# Editing a minibinder against a DUF2255 family protein

The target is a DUF2255 family protein from Actinomycetes.

Target sequence: MSLLERTAVTPDAPELRAWTAAERELLDRAPLIRVAGVRDDATLRPFVLIGHVRVGPDELVRSLNGIGGTWYRGAVRTGRGEIDVDGRRIRVAFLPDAGREDEVDRALHARYGNDSGVRRMTSPRAREATLRVVPLV

Starting binder sequence: MPSSIEFDPDDKEFLKAALEALEKAVEAGALKGFDPEEALKDKNKGLYEQFEKNKPTAESKKTIMELFEKERLKLPPGLASFLSQFAEDLLDDD

Backbone model:
Amino acid sequence: MSLLERTAVTPDAPELRAWTAAERELLDRAPLIRVAGVRDDATLRPFVLIGHVRVGPDELVRSLNGIGGTWYRGAVRTGRGEIDVDGRRIRVAFLPDAGREDEVDRALHARYGNDSGVRRMTSPRAREATLRVVPLV
Amino acid sequence: MPSSIEFDPDDKEFLKAALEALEKAVEAGALKGFDPEEALKDKNKGLYEQFEKNKPTAESKKTIMELFEKERLKLPPGLASFLSQFAEDLLDDD
């Protein structure tokens, strides 16, 4: 029922929507997704492969290199881009998400276990760079 | 110094996958002048310096990214994601 967690959006920003049931199912089946920010000239930056988790209605990702990571900077510059989920491209917004780091950590451990890769996903650096991925209309 | 990826130089799984991708890229001709052994002698500093010295072409960058994506399949999800983000940071020409 919660379609959107509202953030301040300019009149020029695309409309946000909720994930559909089909999209949630696709996301659940994909251990990793590809994400990319879009540039000001509407070209898409290169995709990177990234882990993702759900907290409540929200899908979350993290930059493992923190807020200085190249894909992260590209994503937040425009706040928009695309994800590729098992070959399906979805236009999305990337919204900084702070305050739920412990919940996101728990979800990451539940989904991926406790190996060295999850340690990178839950590092202080990665925690600082948590983004909510929200599909666009 | 620009923002760059920091990695654990003792992470043998990551380093092995990165090295194998780079060696395959050299074998494919995508990294002319690149010396994988020299790149690893000074941990992350040597690797970044080799890429700065031997910047690949746009076509070669595509080949290198494909090889990194192949090597990620041998890794747990967290390290696969890390390898992908590492490759992007190394090859970004923006």

All structures and outcomes here are computed predictions, not laboratory measurements.

## Round 1: Asp89Leu and Asp92Glu

The starting binder is our template, the best design so far. Its Asp89, in helix 5, hydrogen-bonds to target Asn65 and Thr70, and its loop residue Asp92 rests against that threonine. With Asp89Leu and Asp92Glu, does it hold the target as well as before?

Result: No, it is predicted to hold less well, and the template stays. No reliable pose emerges, but leucine's inability to make aspartate's hydrogen bonds may contribute.

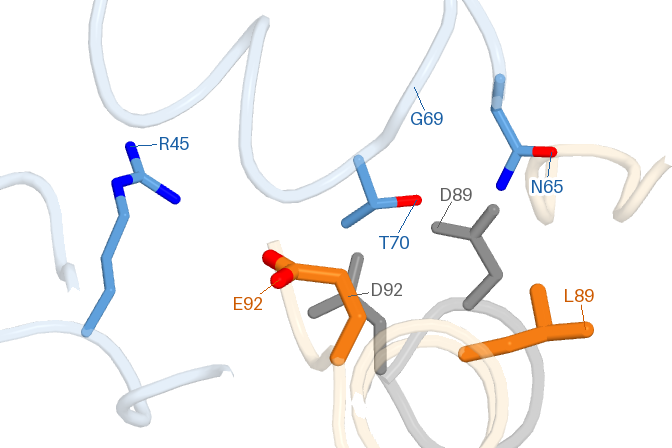
Asp89Leu and Asp92Glu near target Asn65 and Thr70, with old side chains gray, new ones orange and target residues blue. These views use one predicted model apiece and draw its polar contacts as dashes; the description keeps to bonds found in a majority of the models.

## Round 2: Phe82Leu

Binder Phe82, in helix 5, lies against target Leu64 and Arg120. Could you tell whether Phe82Leu improves affinity?

Result: No, predicted affinity is about steady, so the template keeps phenylalanine. Leucine reaches the same partners, suggesting that a ring is not essential.

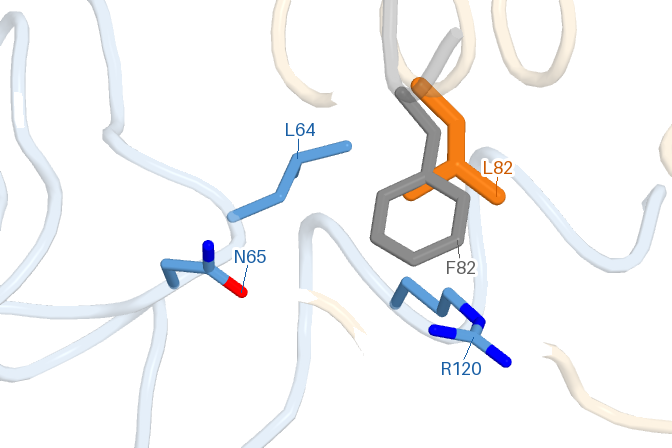
Phe82Leu beside target Leu64 and Arg120.

## Round 3: Glu88Lys and Asp89Lys

In helix 5, binder Glu88 contacts target Pro46, Val48 and Thr70, beside the binder's hydrogen-bonding Asp89. Would lysines at both positions make a stronger or weaker candidate?

Result: Weaker, the prediction suggests, with no dependable pose. Reversing both charges near target Arg45 and Arg73 may cause repulsion and disrupt hydrogen bonds.

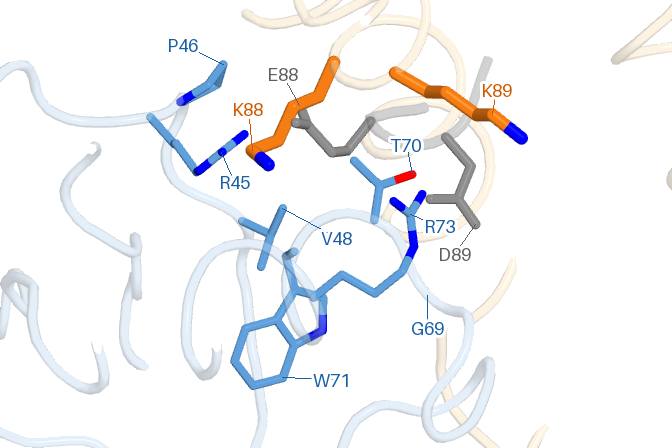
Glu88Lys and Asp89Lys overlaid on the earlier pose, near target Arg45, Thr70 and Arg73.

## Round 4: Glu6Gly and Asp94Thr

In the binder's loops, Glu6 grazes target Arg125, while Asp94 forms salt bridges with target Arg39 and Arg45. How would Glu6Gly and Asp94Thr change engagement?

Result: They weaken predicted engagement and leave the placement uncertain. Removing two acids plausibly reduces attraction to these arginines.

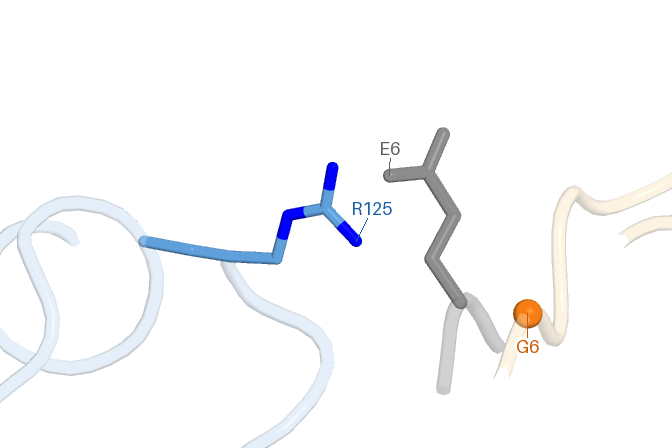
Glu6Gly overlaid on the earlier pose, near target Arg125.

## Round 5: Glu69Ile and Ala80Val

Binder Glu69, in helix 4, pairs with the positive charge of target Arg34. Binder Ala80, in helix 5, brushes target Leu32 and Leu49. Does a variant with Glu69Ile and Ala80Val gain or lose affinity?

Result: It loses predicted affinity and lacks a convincing pose. The missing salt bridge or crowding by valine could be responsible.

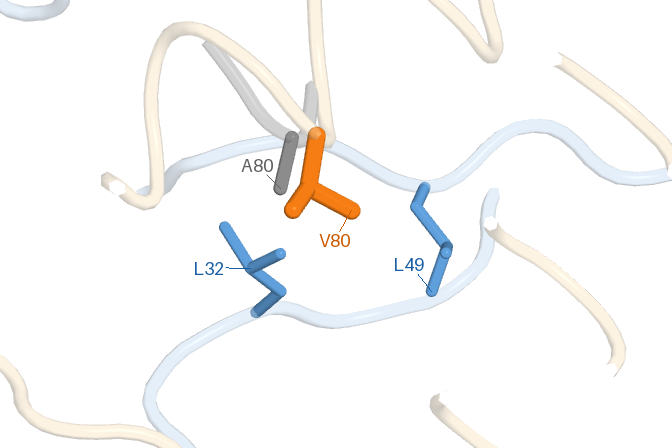
Ala80Val beside target Leu32 and Leu49.

## Round 6: Ile5Tyr and Gln85Asn

Binder loop residue Ile5 touches target Asn65. Binder Gln85, in helix 5, nestles among target Val48, Leu64 and Trp71, hydrogen-bonding to the tryptophan and the leucine's backbone. Does the binder hold as well with Ile5Tyr and Gln85Asn?

Result: No, its modelled hold is weaker and its pose unresolved. Asparagine may be too short for those bonds, though the tyrosine could also matter.

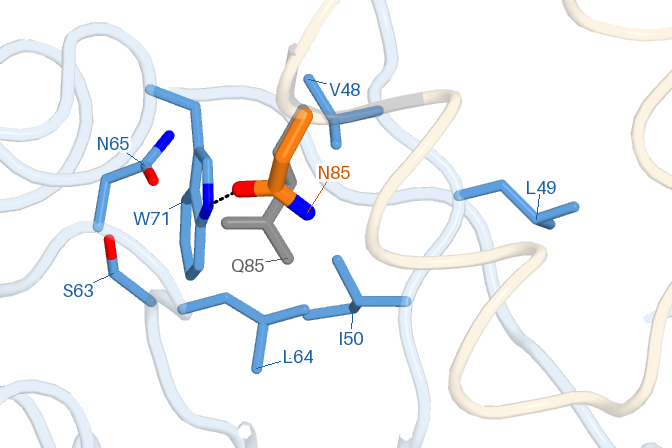
Gln85Asn among target Val48, Leu64 and Trp71.

## Round 7: Phe82Tyr

The template is still the starting binder. Phe82Tyr adds a hydroxyl to the ring lying against target Leu64 and Arg120. Can you say whether affinity improves?

Result: Yes, predicted affinity improves, and this becomes the template. Tyrosine keeps both contacts and adds a hydrogen bond to target Arg120, which probably outweighs the lost contact between binder Ile5 and target Asn65.

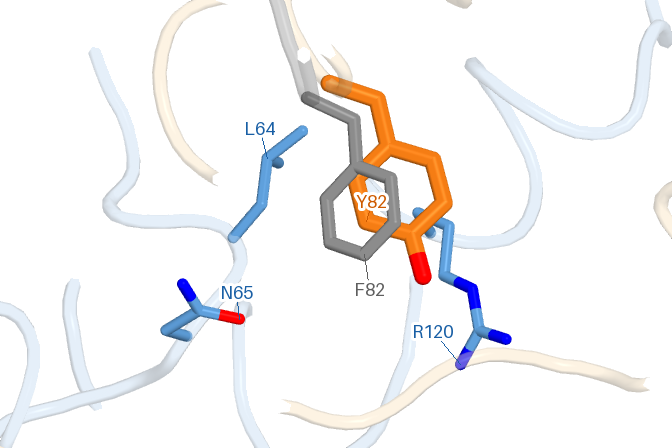
Phe82Tyr beside target Leu64 and Arg120.

## Round 8: Asp89Ile

Binder Asp89 hydrogen-bonds to target Asn65 and to both the side chain and backbone of target Thr70. Would Asp89Ile make a stronger or weaker candidate?

Result: Weaker, by prediction. Isoleucine touches target Asn65 but makes none of those bonds, suggesting that this site needs a polar partner. Elsewhere, binder Ser81 loses its hydrogen bond to the backbone of target Leu49, while binder Glu88 gains one to that of target Trp71.

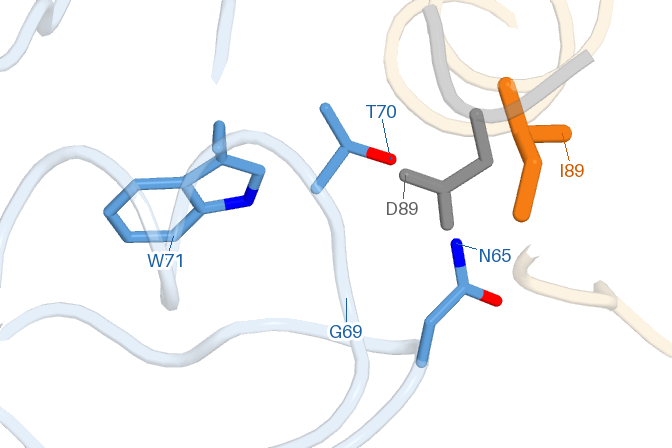
Asp89Ile near target Asn65 and Thr70.

## Round 9: Tyr82Trp and Asp89Glu

Binder Tyr82 hydrogen-bonds to target Arg120, and binder Asp89 to target Asn65 and Thr70. How would enlarging both, with Tyr82Trp and Asp89Glu, change engagement?

Result: It weakens computed engagement. Tryptophan preserves the packing without the hydrogen bond, and glutamate bonds to target Thr70 but misses Asn65. Either loss might explain the decline.

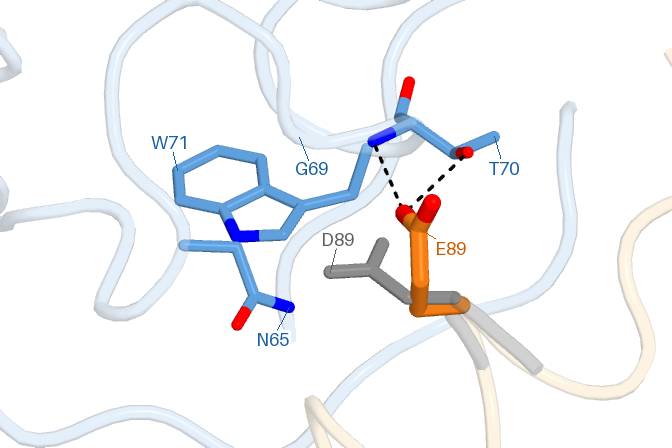
Asp89Glu near target Asn65 and Thr70.

## Round 10: Leu79Gln and Gln85Tyr

In helix 5, binder Leu79 covers target Ser116 and Gly117, while binder Gln85 bonds to target Leu64 and Trp71. Is affinity gained or lost with Leu79Gln and Gln85Tyr?

Result: Much predicted affinity is lost, and no trustworthy pose remains. Tyrosine may overfill the glutamine's site, and a polar residue may replace leucine poorly.

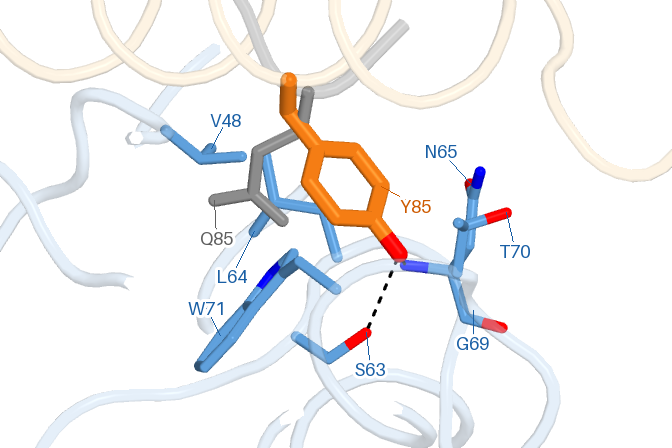
Gln85Tyr among target Val48, Leu64 and Trp71.

## Round 11: Met1Leu and Ser4Trp

Met1 and Ser4, in the binder's opening loop, have no lasting target contact. Does the binder hold as well with Met1Leu and Ser4Trp?

Result: No, it is predicted to hold far less well, without a settled pose. The contacts do not explain this.

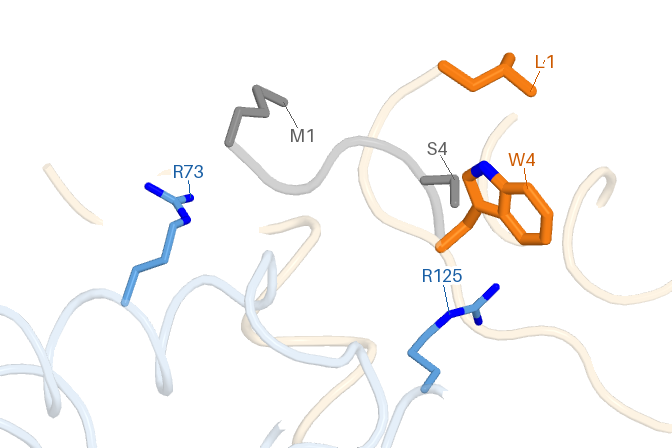
Met1Leu and Ser4Trp with target Arg73 and Arg125.

## Round 12: Pro2Glu

Binder Pro2, in the same loop, also lacks a regular target partner. Could you tell whether Pro2Glu improves affinity?

Result: No, predicted affinity is roughly steady, and the template stays. Glutamate finds no consistent partner either, which probably explains the indifference.

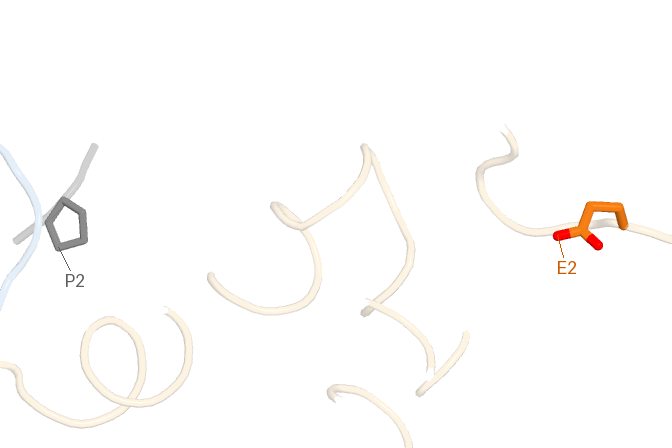
Pro2Glu, with the old binder overlaid on the new pose.

## Round 13: Asp8Trp and Pro77Phe

Binder loop residue Asp8 has no stable target contact, whereas Pro77, in the binder's helix 5, sits against target Leu32 and Tyr112. Would Asp8Trp and Pro77Phe make a stronger or weaker candidate?

Result: Far weaker, the prediction suggests, with no clear pose. Phenylalanine may not fit where compact proline does, but the tryptophan's effect cannot be separated out.

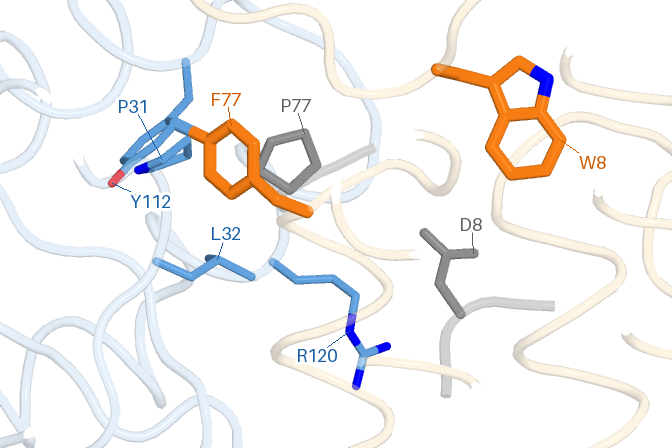
Asp8Trp and Pro77Phe with target Leu32, Tyr112 and Arg120.

## Round 14: Phe7Leu and Asp8Gln

In the binder's opening loop, Phe7 skims target Arg120, and binder Asp8 has no regular partner. How would Phe7Leu and Asp8Gln change engagement?

Result: They weaken modelled engagement. Neither new residue keeps a target contact, and binder Leu79 parts from target Ser116. An altered loop shape or the lost negative charge may be involved.

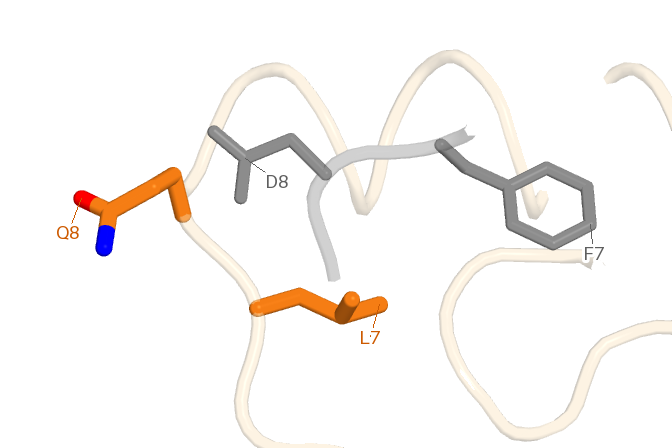
Phe7Leu and Asp8Gln, with the old binder overlaid on the new pose.

## Round 15: Arg72Ala and Tyr82Phe

Binder Arg72, in helix 4, leans on target Leu49, close to target Arg34. Binder Tyr82 contacts target Leu64 and hydrogen-bonds to target Arg120. Is affinity gained or lost with Arg72Ala and Tyr82Phe?

Result: Much predicted affinity is gained, giving a new template. Phenylalanine gives up the hydrogen bond and alanine only grazes target Leu49, but binder Glu69 and Leu73 now settle onto that leucine.

Because Tyr82Phe restores the starting residue, Arg72Ala alone accounts for the advantage over the start. It probably relieves repulsion from target Arg34 and lets helix 4 fit more closely.

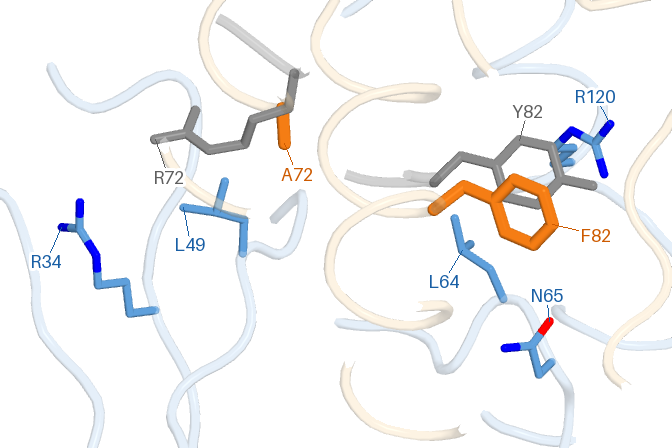
Arg72Ala and Tyr82Phe with target Arg34, Leu49, Leu64 and Arg120.

## Round 16: Ser81Ile and Asp94Gln

Binder Ser81, in helix 5, hydrogen-bonds to the backbone of target Leu49 and touches target Ile50. In this template, binder Asp94 forms a salt bridge with target Arg73. Does the binder hold as well with Ser81Ile and Asp94Gln?

Result: No, it is expected to hold less well. Isoleucine reaches target Leu32, Ile50, Gly51, Leu64 and Met121, and glutamine hydrogen-bonds to target Arg73. Apparently these contacts do not repay the loss of a backbone hydrogen bond and a salt bridge.

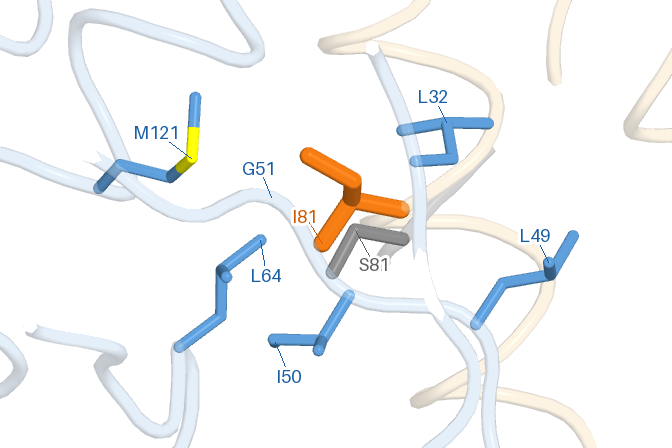
Ser81Ile among target Leu32, Leu49, Ile50 and Met121.

## Round 17: Phe7His and Phe86His

Binder Phe7 lightly touches target Arg120, and binder Phe86, in helix 5, just reaches target Asn65. Can you say whether histidines at both positions improve affinity?

Result: No, computed affinity is about steady, and the template stays. Binder His7 has no lasting contact and His86 still grazes target Asn65, so both seem peripheral. A new salt bridge from binder Glu88 to target Arg45 brings no evident net benefit.

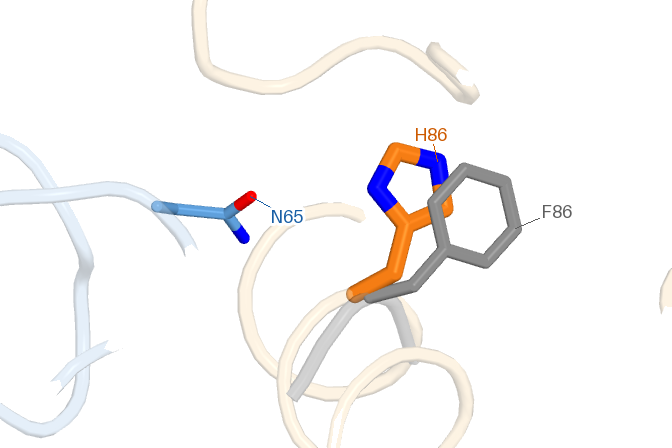
Phe86His beside target Asn65.

## Round 18: Met1Pro and Met65Arg

Binder Met1 now brushes target Gly68 and Arg73, while binder Met65, in helix 4, skims target Pro46, Phe47 and Val48. Would Met1Pro and Met65Arg make a stronger or weaker candidate?

Result: Stronger, by prediction, and both edits enter the template. The new proline has no regular partner, while binder Arg65 and Glu88 both gain packing against target Pro46. This may outweigh some contacts lost elsewhere, although neither edit is tested alone.

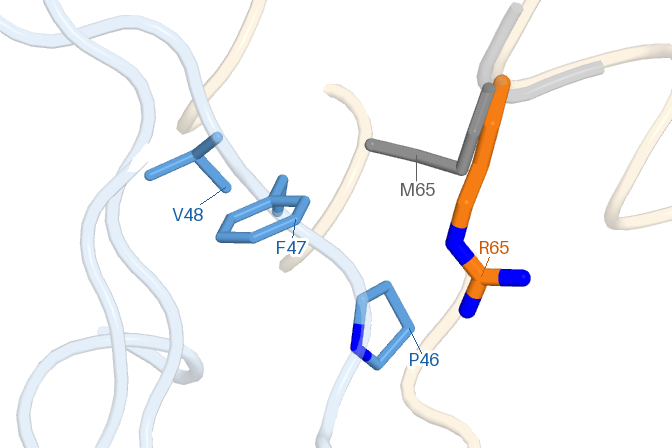
Met65Arg beside target Pro46, Phe47 and Val48.

## What this target wants

The best design comes from round 18. It carries Met1Pro, Met65Arg and Arg72Ala and is predicted to bind far better than the start.

Final sequence: PPSSIEFDPDDKEFLKAALEALEKAVEAGALKGFDPEEALKDKNKGLYEQFEKNKPTAESKKTIRELFEKEALKLPPGLASFLSQFAEDLLDDD

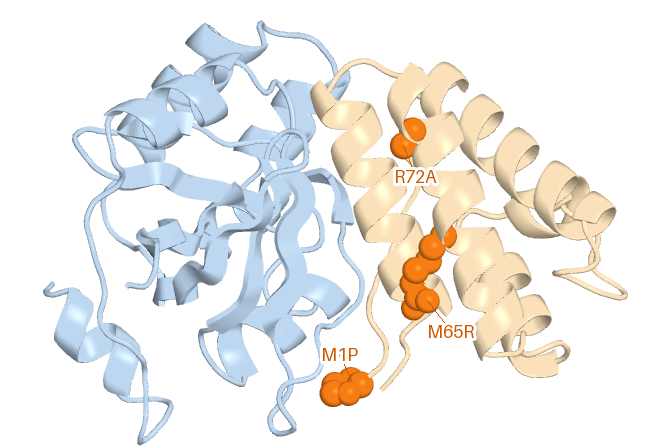
The final complex, with the target pale blue, the binder pale orange and side chains that differ from the start as orange spheres.

The predictions favor an interface carried by binder helix 5. Its Ser81 and Ser84 hydrogen-bond to the strand backbone at target Leu49, its Gln85 to target Leu64 and Trp71, and its Asp89 to target Asn65 and Thr70. Compact Pro77 and hydrophobic Leu79 add packing from the same helix. Binder position 82 accepts phenylalanine or leucine, and tyrosine does better, though it is untested alongside Ala72.

On helix 4, the predictions favor an acid at 69 and a small, neutral residue at 72, near target Arg34. Arginine at 65 is favored when accompanied by proline at 1. Binder Asp11, Asp92 and Asp94 complement target Arg120, Arg73 and Arg45.

They argue against positive charge beside target Arg34 and against replacing binder Asp89. With less certainty, since the edits come in pairs, they also discourage bulky residues at binder positions 77, 81 and 85, removing acids that face arginines, and putting tryptophan in the opening loop.